# Nanobody substitutions against Drosophila whacked

The target is TBC1 domain family member whacked (wkd) from Drosophila melanogaster.

Target sequence: MATAPRSLDTISLCSTVSSCPDRNGFYGGFQRTDKPKEPLSKAQIIAREKKWLYMIDNWSIYMSKNYKKIRDRCRKGIPKSVRPKAWFYLSGAYLLKKKNPNVYNELLEKPGNPTTIEEIKKDKHRQFPFHEMFLDEQKVGQIELFNVLKAYSIYNPKVGFCQAQAPIAAFLLMHLPAEDAFWVFVSVCDVYLQDYFIPGLEVIQNDAGILEGLLKKTCPPVYRHLQKHKVEPLLYMTDWFLCAMTRTLPWETLLRVWDCFLAEGIRVIFKVALVIIGASLSRHKVRKTCTGLCETLAVLRSPEEHIVEEEFIINNMMRLNLRVEDFQIEHTRQKARRAKQKAQQEAESSGSGNGHRRNMPTL

Starting nanobody, numbered sequentially: QVQLQESGGGLVQPGGSLRLSCAASGFTFSEYWMSWVRQAPGEGREWVSSISGSGGDTYYADSVKGRFTIARDNVKNTLYLLMDSLKSDDTAVYYCAKDSEYFLGDFDYWGQGTQVTVSS

This is the structural model for those sequences.
């Protein structure tokens, strides 16, 4: 029986904390709850709902002058009854819809790019995640999913359609009416995941480097293990980031992560990824069994159930010692690294051919 | 019933070039990400490059960027790896791998491999 908490070794190795267990027998900085989370009483739920509705009624004031309150309430979890409306406001979709009152319906009337339409039909038909709402081709869910994806492809033709967008749009349609879901989807694709879906997928490659740099800071033994076995971050993080965890996390955890994501942006996805990587691989016992590429990827793709539990993910992402500045430093470093690599690769190609540079150095 | 068969390996001098091919059958080739993975003697498997089902998105390990080009022909159901500026460090068995999903990250079927040897 695997009675030792798997996350104990992870944090002690990553955070430079000794191998000594804490008061509850756990090692490292990642903590497990000793007790199951107690359900909220009806009175507590109603009180949280009232606070959220008041915030929504005063949204511009809270966003401009008391954003910390919004963030903190998102971290506690948005009550189920209010969550769809809260997401609509958090994303800024309420402003997009207000500014564009007829645009969604107008987009639906347009034919769309025939090649893109076929790609949407193909992907929603064969490879879409299995959820009850979307299993039947004749149900309203499948029709609305097609409509949202088609409308977006016309709205932003620079992107068109990316396969990763289908799980995001489907997830939103489970919570919101089609037009509202469309505007949240536009915000997620164009603001939160800006340029992720442009063909070539260059932004996700840069973010893979950022994740690797942050892993080096937060969990050096795991970073070294992945480097030793040449496990590139794109191999495990691409689906996590492009789909905004919609294919990765169990339902209740996914809802909580999205409550935070819509408030705090892409940094939440980075933090959730770091928790999964750190908790999955920081125990020395686990790394000993991950002696190659495939074994290591299998552990990361199928994290143990306790690692992806709601309270584990939320509590440990808040405990990560990462500030906004840490993300900006890595962003700048990785852009410079990629620019240098691109220039070096171009020089090597020119040097191996008969290419003699004709341009003056000022170019 | 998935079958992947690599070919095109051989002995080459440093700075030389090779083209590897992988013939695929038993699945709808154009729907899946495909990858090249290599294994040098006495070492673990190292990811080299991946390509999306449509061929529109390509990724490369840092060690091969700018020297290797991954491509696919969805009419012939064939995956390619064009290797230029070869180094002794590129000596390995090169495997063609099929992803189990329409996104990169889970290699469920592998070919038998083709040997590439870079030596002076």
């Amino acid at each position: 029986m695997a009675t030792a908490p798997r996350s104990l070794d992870t944090i002690s190795l990553c955070s430079t904390v000794s191998s000594c267990p804490d008061r509850n027998g756990f090692y490292g900085g990642f903590q497990r709850t000793d007790k199951p989370k107690e359900p909220l009483s009806k009175a507590q739920i109603i009180a949280r709902e009232k606070k959220w509705l008041y915030m929504i009624d005063n949204w511009s004031i809270y966003m401009s002058k008391n954003y910390k309150k919004i963030r903190d309430r998102c971290r506690k979890g948005i009550p189920k009854s209010v969550r769809p409306k809260a997401w609509f406001y958090l994303s800024g979709a309420y402003l997009l819809k207000k500014k564009n009152p007829n645009v969604y319906n107008e987009l639906l009337e347009k034919p769309g790019n025939p090649t893109t339409i076929e790609e949407i039909k193909k992907d929603k038909h064969r490879q879409f995640p299995f959820h009850e709402m979307f299993l039947d081709e004749q149900k309203v869910g499948q029709i609305e999913l097609f409509n949202v994806l088609k409308a977006y492809s016309i709205y932003n033709p620079k992107v068109g359609f990316c396969q990763a967008q289908a799980p995001i749009a489907a997830f939103l349609l489970m919570h919101l009416p089609a037009e509202d879901a469309f505007w949240v989807f536009v915000s997620v694709c164009d603001v939160y995941l800006q340029d992720y879906f442009i063909p070539g997928l260059e932004v996700i490659q840069n973010d893979a480097g950022i994740l690797e740099g942050l892993l080096k800071k937060t969990c050096p033994p795991v970073y070294r293990h992945l480097q030793k076995h040449k496990v590139e971050p794109l191999l495990y993080m691409t689906d996590w980031f492009l789909c905004a965890m919609t294919r990765t996390l169990p339902w209740e955890t996914l809802l909580r992560v999205w409550d935070c994501f819509l408030a705090e942006g892409i940094r939440v996805i980075f933090k959730v990824a770091l928790v999964i990587i750190g908790a999955s691989l920081s125990r020395h016992k686990v790394r000993k069994t991950c002696t190659g590429l495939c074994e290591t990827l299998a552990v990361l793709r199928s994290p143990e159930e306790h690692i992806v539990e709601e309270e584990f993910i939320i509590n440990n992402m808040m405990r990560l010692n990462l500030r906004v500045e840490d993300f900006q430093i890595e962003h700048t470093r990785q852009k410079a690294r990629r620019a240098k690599q691109k220039a070096q690769q171009e020089a090597e190609s020119s040097g191996s051919g008969n290419g003699h540079r004709r341009n003056m150095p000022t170019l | 019933q998935v079958q992947l068969q690599e070919s095109g390996g051989g002995l080459v001098q440093p700075g030389g070039s090779l083209r590897l091919s992988c013939a695929a059958s038993g699945f709808t080739f154009s729907e899946y990400w495909m990858s090249w993975v290599r294994q040098a003697p006495g070492e673990g498997r190292e990811w080299v490059s991946s390509i999306s089902g449509s061929g529109g998105d390509t990724y490369y390990a840092d060690s091969v960027k700018g020297r290797f080009t991954i491509a696919r022909d969805n009419v012939k159901n064939t995956l390619y790896l064009l290797m230029d500026s070869l180094k002794s460090d590129d000596t390995a068995v090169y495997y063609c791998a099929k992803d189990s999903e329409y996104f990169l990250g889970d290699f469920d079927y592998w070919g038998q491999g083709t040997q590439v040897t870079v030596s002076s």

All structures are model-generated, and the effects on binding are predicted from those interfaces rather than measured.

## Round 1: Ser52Arg and Asp57Ser

With Ser52Arg and Asp57Ser in CDR2, the design ranks far lower than the start, which remains the running best. Originally, binder Asp57 rests against target Leu201, and Ser52 has no stable partner. The variant cannot be placed reliably on the target, so contacts do not explain the drop.

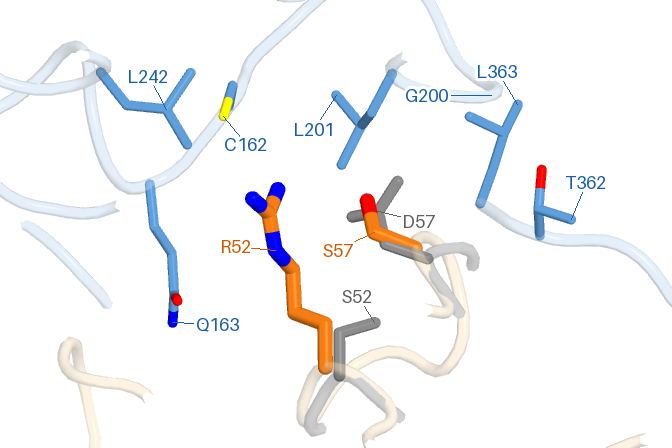
Asp57Ser and Ser52Arg are shown near target Gln163 and Leu201, with old side chains gray, new ones orange and target residues blue. Only one of the repeated predictions is pictured each time, with dashes for its possible hydrogen bonds; the text goes by what most predictions agree on, which may be fewer bonds.

## Round 2: Asp57Ser and Leu104Phe

Pairing Asp57Ser with Leu104Phe makes predicted binding far stronger, and both are carried forward. Binder Ser57 still meets target Leu201, while Phe104 in CDR3 covers target Leu234 and Leu235, where leucine reached only Leu235. Wider hydrophobic packing and removal of a charge beside Leu201 may both help, but their shares are not separated.

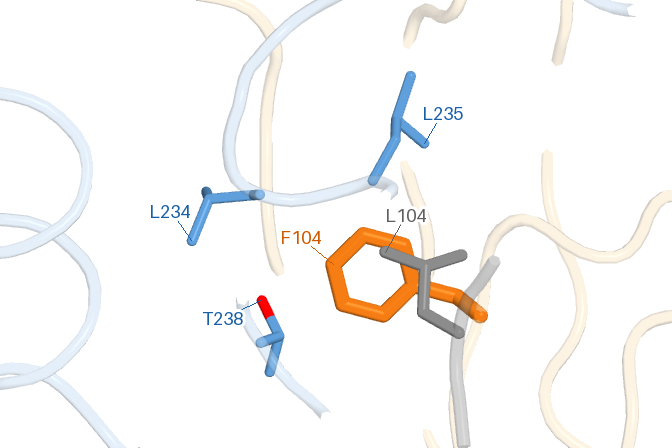
Leu104Phe is shown with target Leu234, Leu235 and Thr238.

## Round 3: Ser52Arg, Tyr59Phe and Phe104Leu

Together, Ser52Arg, Tyr59Phe and Phe104Leu rank lower than the running best and are dropped. Binder Arg52 only grazes target Phe161, Cys162 and Gln163. In CDR2, Phe59 adds target Thr238 to the tyrosine's contacts, while Leu104 keeps both target leucines. Binder Glu101 loses its backbone hydrogen bond to target Gln163, which may contribute, although no single substitution can be blamed.

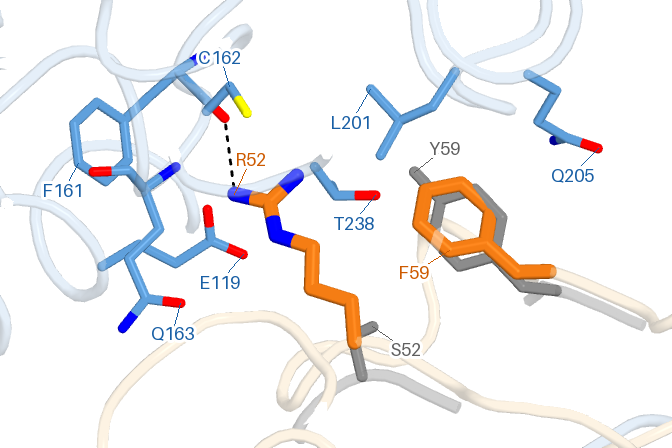
Tyr59Phe and Ser52Arg appear with target Phe161, Gln163, Leu201 and Thr238.

## Round 4: Phe103Tyr

Phe103Tyr in CDR3 ranks slightly higher and is kept. The phenylalanine lay against target Ala164, Thr238, Asp239, Leu242 and Cys243, whereas the tyrosine contacts Asp239 and Arg301. A more polar ring may suit these charged neighbors well enough to offset the lost packing.

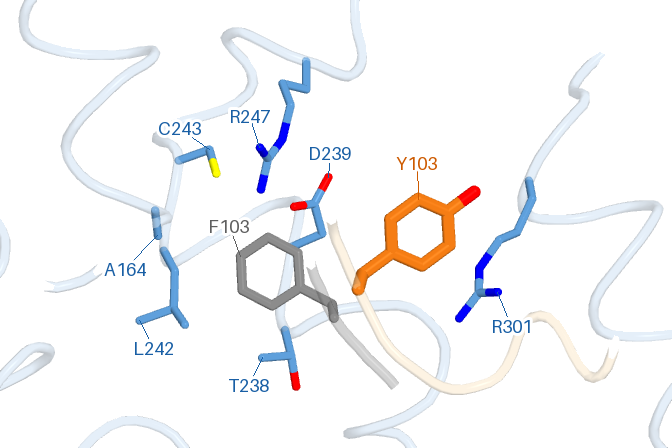
Phe103Tyr is shown among target Ala164, Asp239, Leu242 and Arg301.

## Round 5: Glu101Tyr and Tyr102Glu

The CDR3 exchange of Glu101Tyr and Tyr102Glu leaves predicted binding about the same, and the running best stands. Binder position 101 gives up a salt bridge to target Arg126, and its new ring lies against Asp123, Arg126 and Gln163. Position 102 stops touching Arg126 but gains a salt bridge to target Arg247. Trading one ion pair for another plausibly evens out.

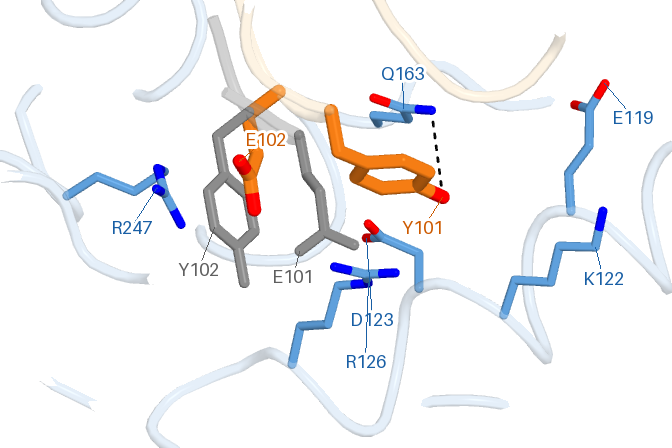
Glu101Tyr and Tyr102Glu appear with target Asp123, Arg126, Gln163 and Arg247.

## Round 6: Tyr103Arg

Predicted binding is slightly stronger with Tyr103Arg, which joins the running best. The arginine keeps the tyrosine's contacts with target Asp239 and Arg301 and adds a salt bridge to Asp239. Repulsion from the nearby Arg301 may limit the benefit of that pairing.

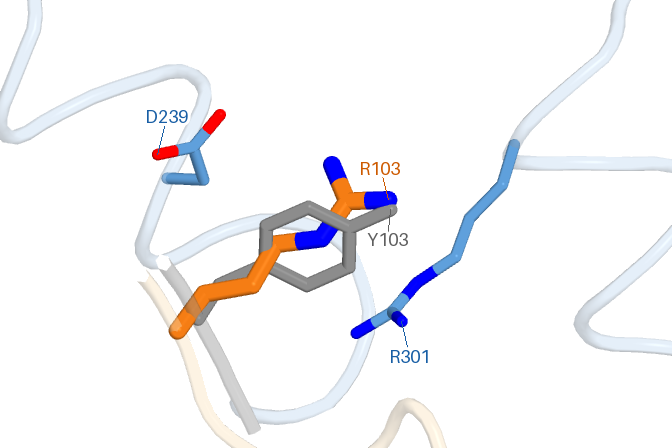
Tyr103Arg is shown with target Asp239 and Arg301.

## Round 7: Glu101Asp, Tyr102Gln, Arg103Ala and Gly105Trp

These four CDR3 substitutions rank far lower, and none is retained. The model finds no dependable binding arrangement, so any explanation is tentative. Alanine cannot reproduce binder Arg103's salt bridge to target Asp239, and a bulky tryptophan could disturb the loop where the Gly105 backbone hydrogen-bonds to target Arg301.

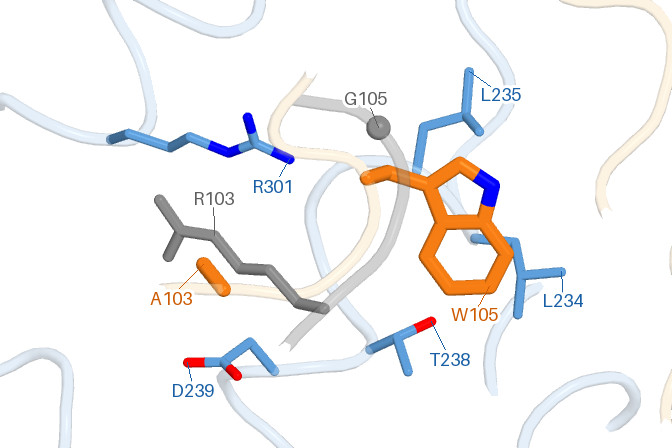
Gly105Trp and Arg103Ala appear with target Leu235, Asp239 and Arg301.

## Round 8: Ser52Arg and Arg103Phe

Ser52Arg with Arg103Phe gives far weaker predicted binding, leaving the running best unchanged. Binder Phe103 regains its packing around target Leu242 and Cys243 but forfeits the Asp239 salt bridge, and Arg52 again only brushes the target. The steps from phenylalanine to arginine at 103 were each slight, so a poorly engaged Arg52 may add to the cost.

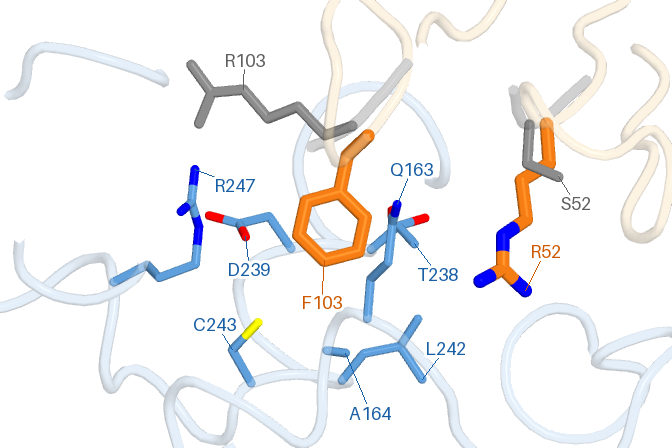
Arg103Phe and Ser52Arg are shown with target Gln163, Asp239, Leu242 and Cys243.

## Round 9: Ser52Arg, Asp62Lys, Glu101Tyr, Tyr102Glu and Phe104Leu

This set of five substitutions ranks slightly higher and becomes the running best. The binder shifts on the target. Its framework Asp62 had paired with target Arg337 and Arg338 but sat near the like-charged Glu232; Lys62 instead forms a salt bridge to target Glu212 and a backbone hydrogen bond to Glu232.

Binder Arg52 now hydrogen-bonds to target Gln163, and Tyr101 to target Asp123. Binder Glu102 meets Gln163, while Leu104 retains only target Leu235. Better charge matching at position 62 is a plausible contributor, but the five effects cannot be separated.

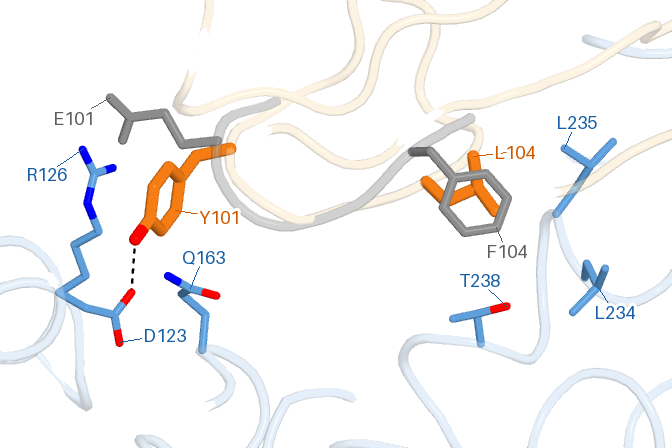
Phe104Leu and Glu101Tyr appear with target Asp123, Arg126, Leu234 and Leu235.

## Round 10: Ser30Glu, Glu31Asp and Glu102Trp

Ser30Glu, Glu31Asp and Glu102Trp rank about level with the running best and are not adopted. In CDR1, Glu30 hardly reaches target Lys122, while Asp31 adds a salt bridge to it and keeps the one to Arg126. Binder Trp102 spreads over target Arg126, Gln127, Pro167 and Arg247. Hydrogen bonds lost by binder Arg52 and Gly56 may cancel these gains.

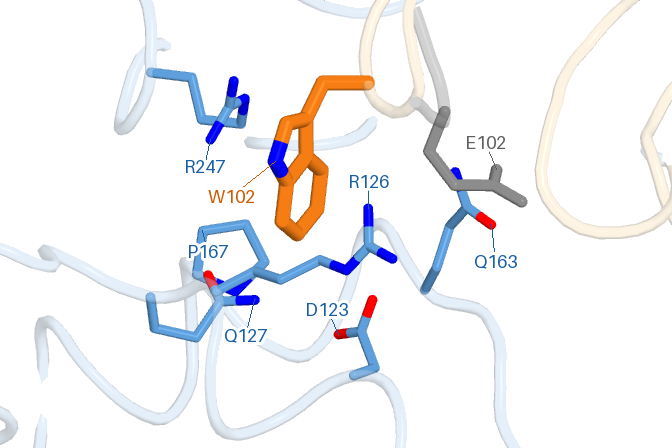
Glu102Trp is shown with target Arg126, Gln127, Pro167 and Arg247.

## Round 11: Glu102Phe and Arg103Tyr

Predicted binding weakens with Glu102Phe and Arg103Tyr, so neither is kept. Binder position 102 moves from target Gln163 to Arg126 and Arg247. Binder Tyr103 touches target Asp239 but cannot form the arginine's salt bridge, a loss that the added aromatic packing apparently fails to repay.

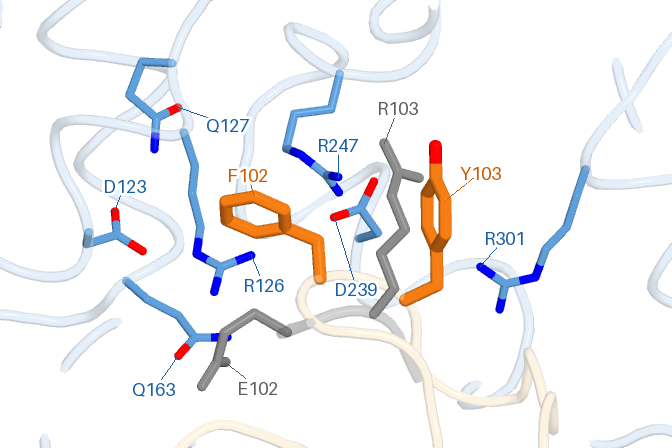
Arg103Tyr and Glu102Phe appear with target Arg126, Asp239, Arg247 and Arg301.

## Round 12: Ser100Glu and Glu102Tyr

The design carrying Ser100Glu and Glu102Tyr ranks lower and is set aside. Binder position 100 in CDR3, previously without a steady partner, forms a salt bridge to target Arg6. Binder Tyr102 hydrogen-bonds to target Asp123 and Gln127 and packs more widely than the glutamate. These favorable-looking contacts do not account for the result.

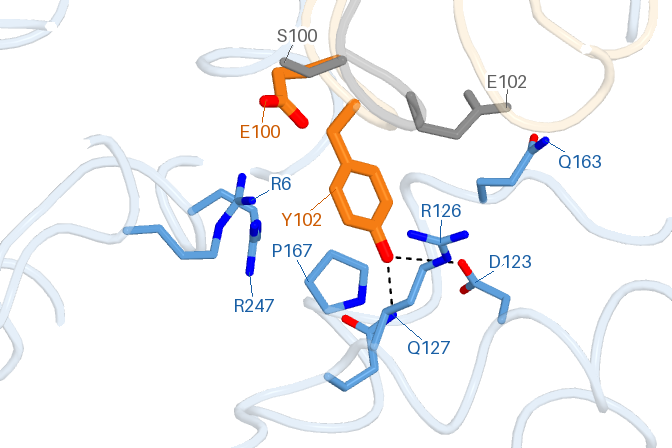
Glu102Tyr and Ser100Glu are shown with target Arg6, Asp123, Gln127 and Arg247.

## Round 13: Tyr59Trp and Arg103Tyr

Combining Tyr59Trp with Arg103Tyr weakens predicted binding, and the running best holds. Binder Trp59 adds target Leu201 and Thr238 to its contacts, but Arg52 loses its hold on Gln163 and Leu201. The salt bridge from position 103 to target Asp239 also disappears, so the larger ring cannot be judged alone.

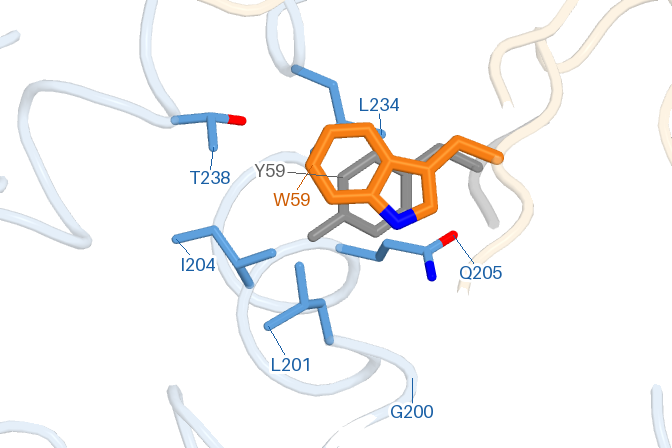
Tyr59Trp is shown with target Leu201, Ile204, Gln205, Leu234 and Thr238.

## Round 14: Tyr59Phe

On its own, Tyr59Phe ranks slightly higher and is carried forward. The ring keeps target Ile204, Gln205 and Leu234 and gains Leu201 and Thr238, while binder Trp33 also reaches Leu201. Removing the hydroxyl probably lets the ring settle into this largely hydrophobic patch. The same substitution belonged to a lower-ranking set in round 3, showing how little a combined result says about one member.

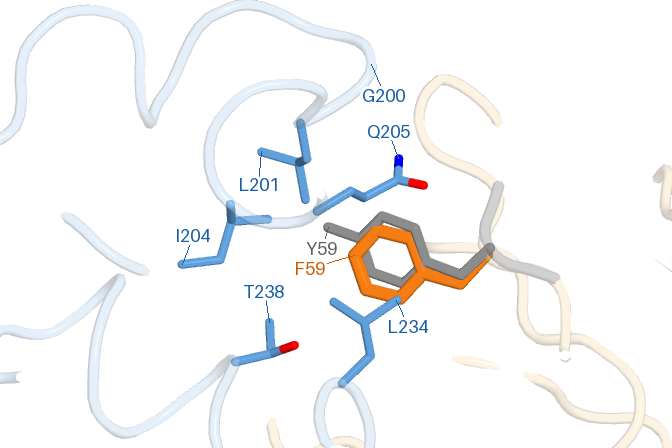
Tyr59Phe appears with target Leu201, Ile204, Gln205, Leu234 and Thr238.

## Round 15: Glu102Met

Glu102Met makes predicted binding slightly weaker and is not kept. The methionine extends packing from target Gln163 to Ala164, Pro167 and Arg247, but the backbone hydrogen bond to Arg247 is lost, as is binder Tyr101's hydrogen bond to target Asp123. Those polar links may be worth more than the extra nonpolar contact.

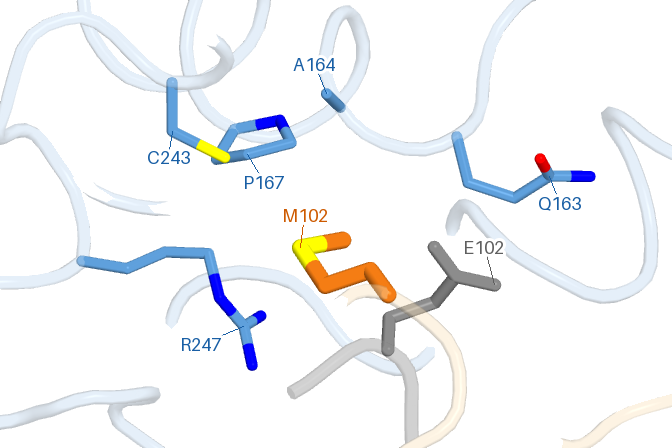
Glu102Met is shown with target Gln163, Ala164, Pro167 and Arg247.

## Round 16: Phe59Tyr and Glu102Phe

Phe59Tyr plus Glu102Phe ranks lower, and both are discarded. Binder Tyr59 hydrogen-bonds to the target Leu201 backbone but no longer packs against Leu201 or Thr238. Binder Phe102 meets target Arg126, Gln127 and Arg247 while losing the Gln163 contact and the backbone bond to Arg247. Round 14 suggests that the restored hydroxyl explains part of the decline.

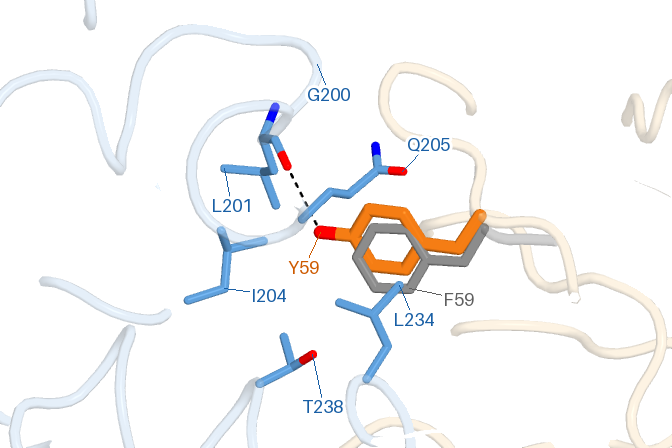
Phe59Tyr is shown with target Leu201, Ile204, Gln205 and Thr238.

## Round 17: Phe59Tyr and Glu102Trp

With Phe59Tyr and Glu102Trp, predicted binding is weaker, and the running best is retained. Binder Tyr59 again bonds to the target Leu201 backbone, but its packing shrinks to Gln205 and Leu234. Binder Trp102 lies against target Arg126 and Arg247 without the glutamate's backbone bond. Either change could contribute, although Trp102 was tolerated alongside the other substitutions of round 10.

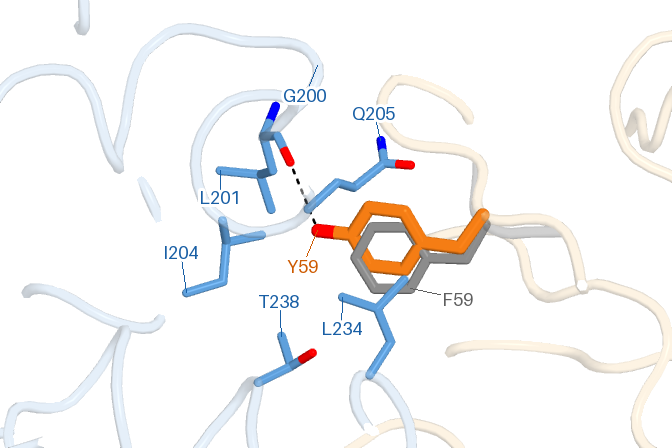
Phe59Tyr appears with target Leu201, Gln205 and Leu234.

## The resulting design

The overall best is the design from round 14: QVQLQESGGGLVQPGGSLRLSCAASGFTFSEYWMSWVRQAPGEGREWVSSIRGSGGSTFYAKSVKGRFTIARDNVKNTLYLLMDSLKSDDTAVYYCAKDSYERLGDFDYWGQGTQVTVSS

It carries Ser52Arg, Asp57Ser, Tyr59Phe, Asp62Lys, Glu101Tyr, Tyr102Glu and Phe103Arg. It ranks far higher than the start, and its interface is predicted with confidence.

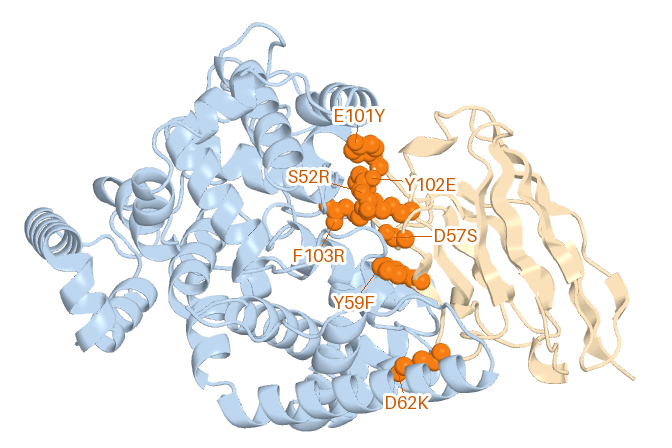
The whole complex is shown with the target pale blue, the binder pale orange and side chains that differ from the start as orange spheres.

## What the predictions favor

Single substitutions give the clearest guidance, though each effect is slight. Binder position 59 favors phenylalanine over tyrosine against target Leu201, Ile204 and Leu234. Position 103 favors arginine, paired with target Asp239, over an aromatic ring. Position 102 favors glutamate over methionine beside target Gln163 and Arg247.

Support for binder Ser57 beside target Leu201, Lys62 near Glu212 and Glu232, and Tyr101 against Asp123 and Arg126 comes only from combinations. Position 104 holds a hydrophobic side chain on target Leu235 in every running best; phenylalanine there shares the one large gain with Ser57, though leucine later returns.

Unchanged binder residues complete the modelled interface. Glu31, Glu46 and Asp106 form salt bridges to target Arg126, Lys230 and Arg301, respectively. The binder's Gly105 backbone also bonds to Arg301, and Trp33, Trp47, Phe107 and Trp110 supply aromatic packing.

The predictions argue against giving up the Asp239 salt bridge or enlarging position 102 merely to add contacts. Arg52 calls for caution, since three of the four combinations introducing it rank lower, as does bulk at 105, tried only within one far lower-ranking set.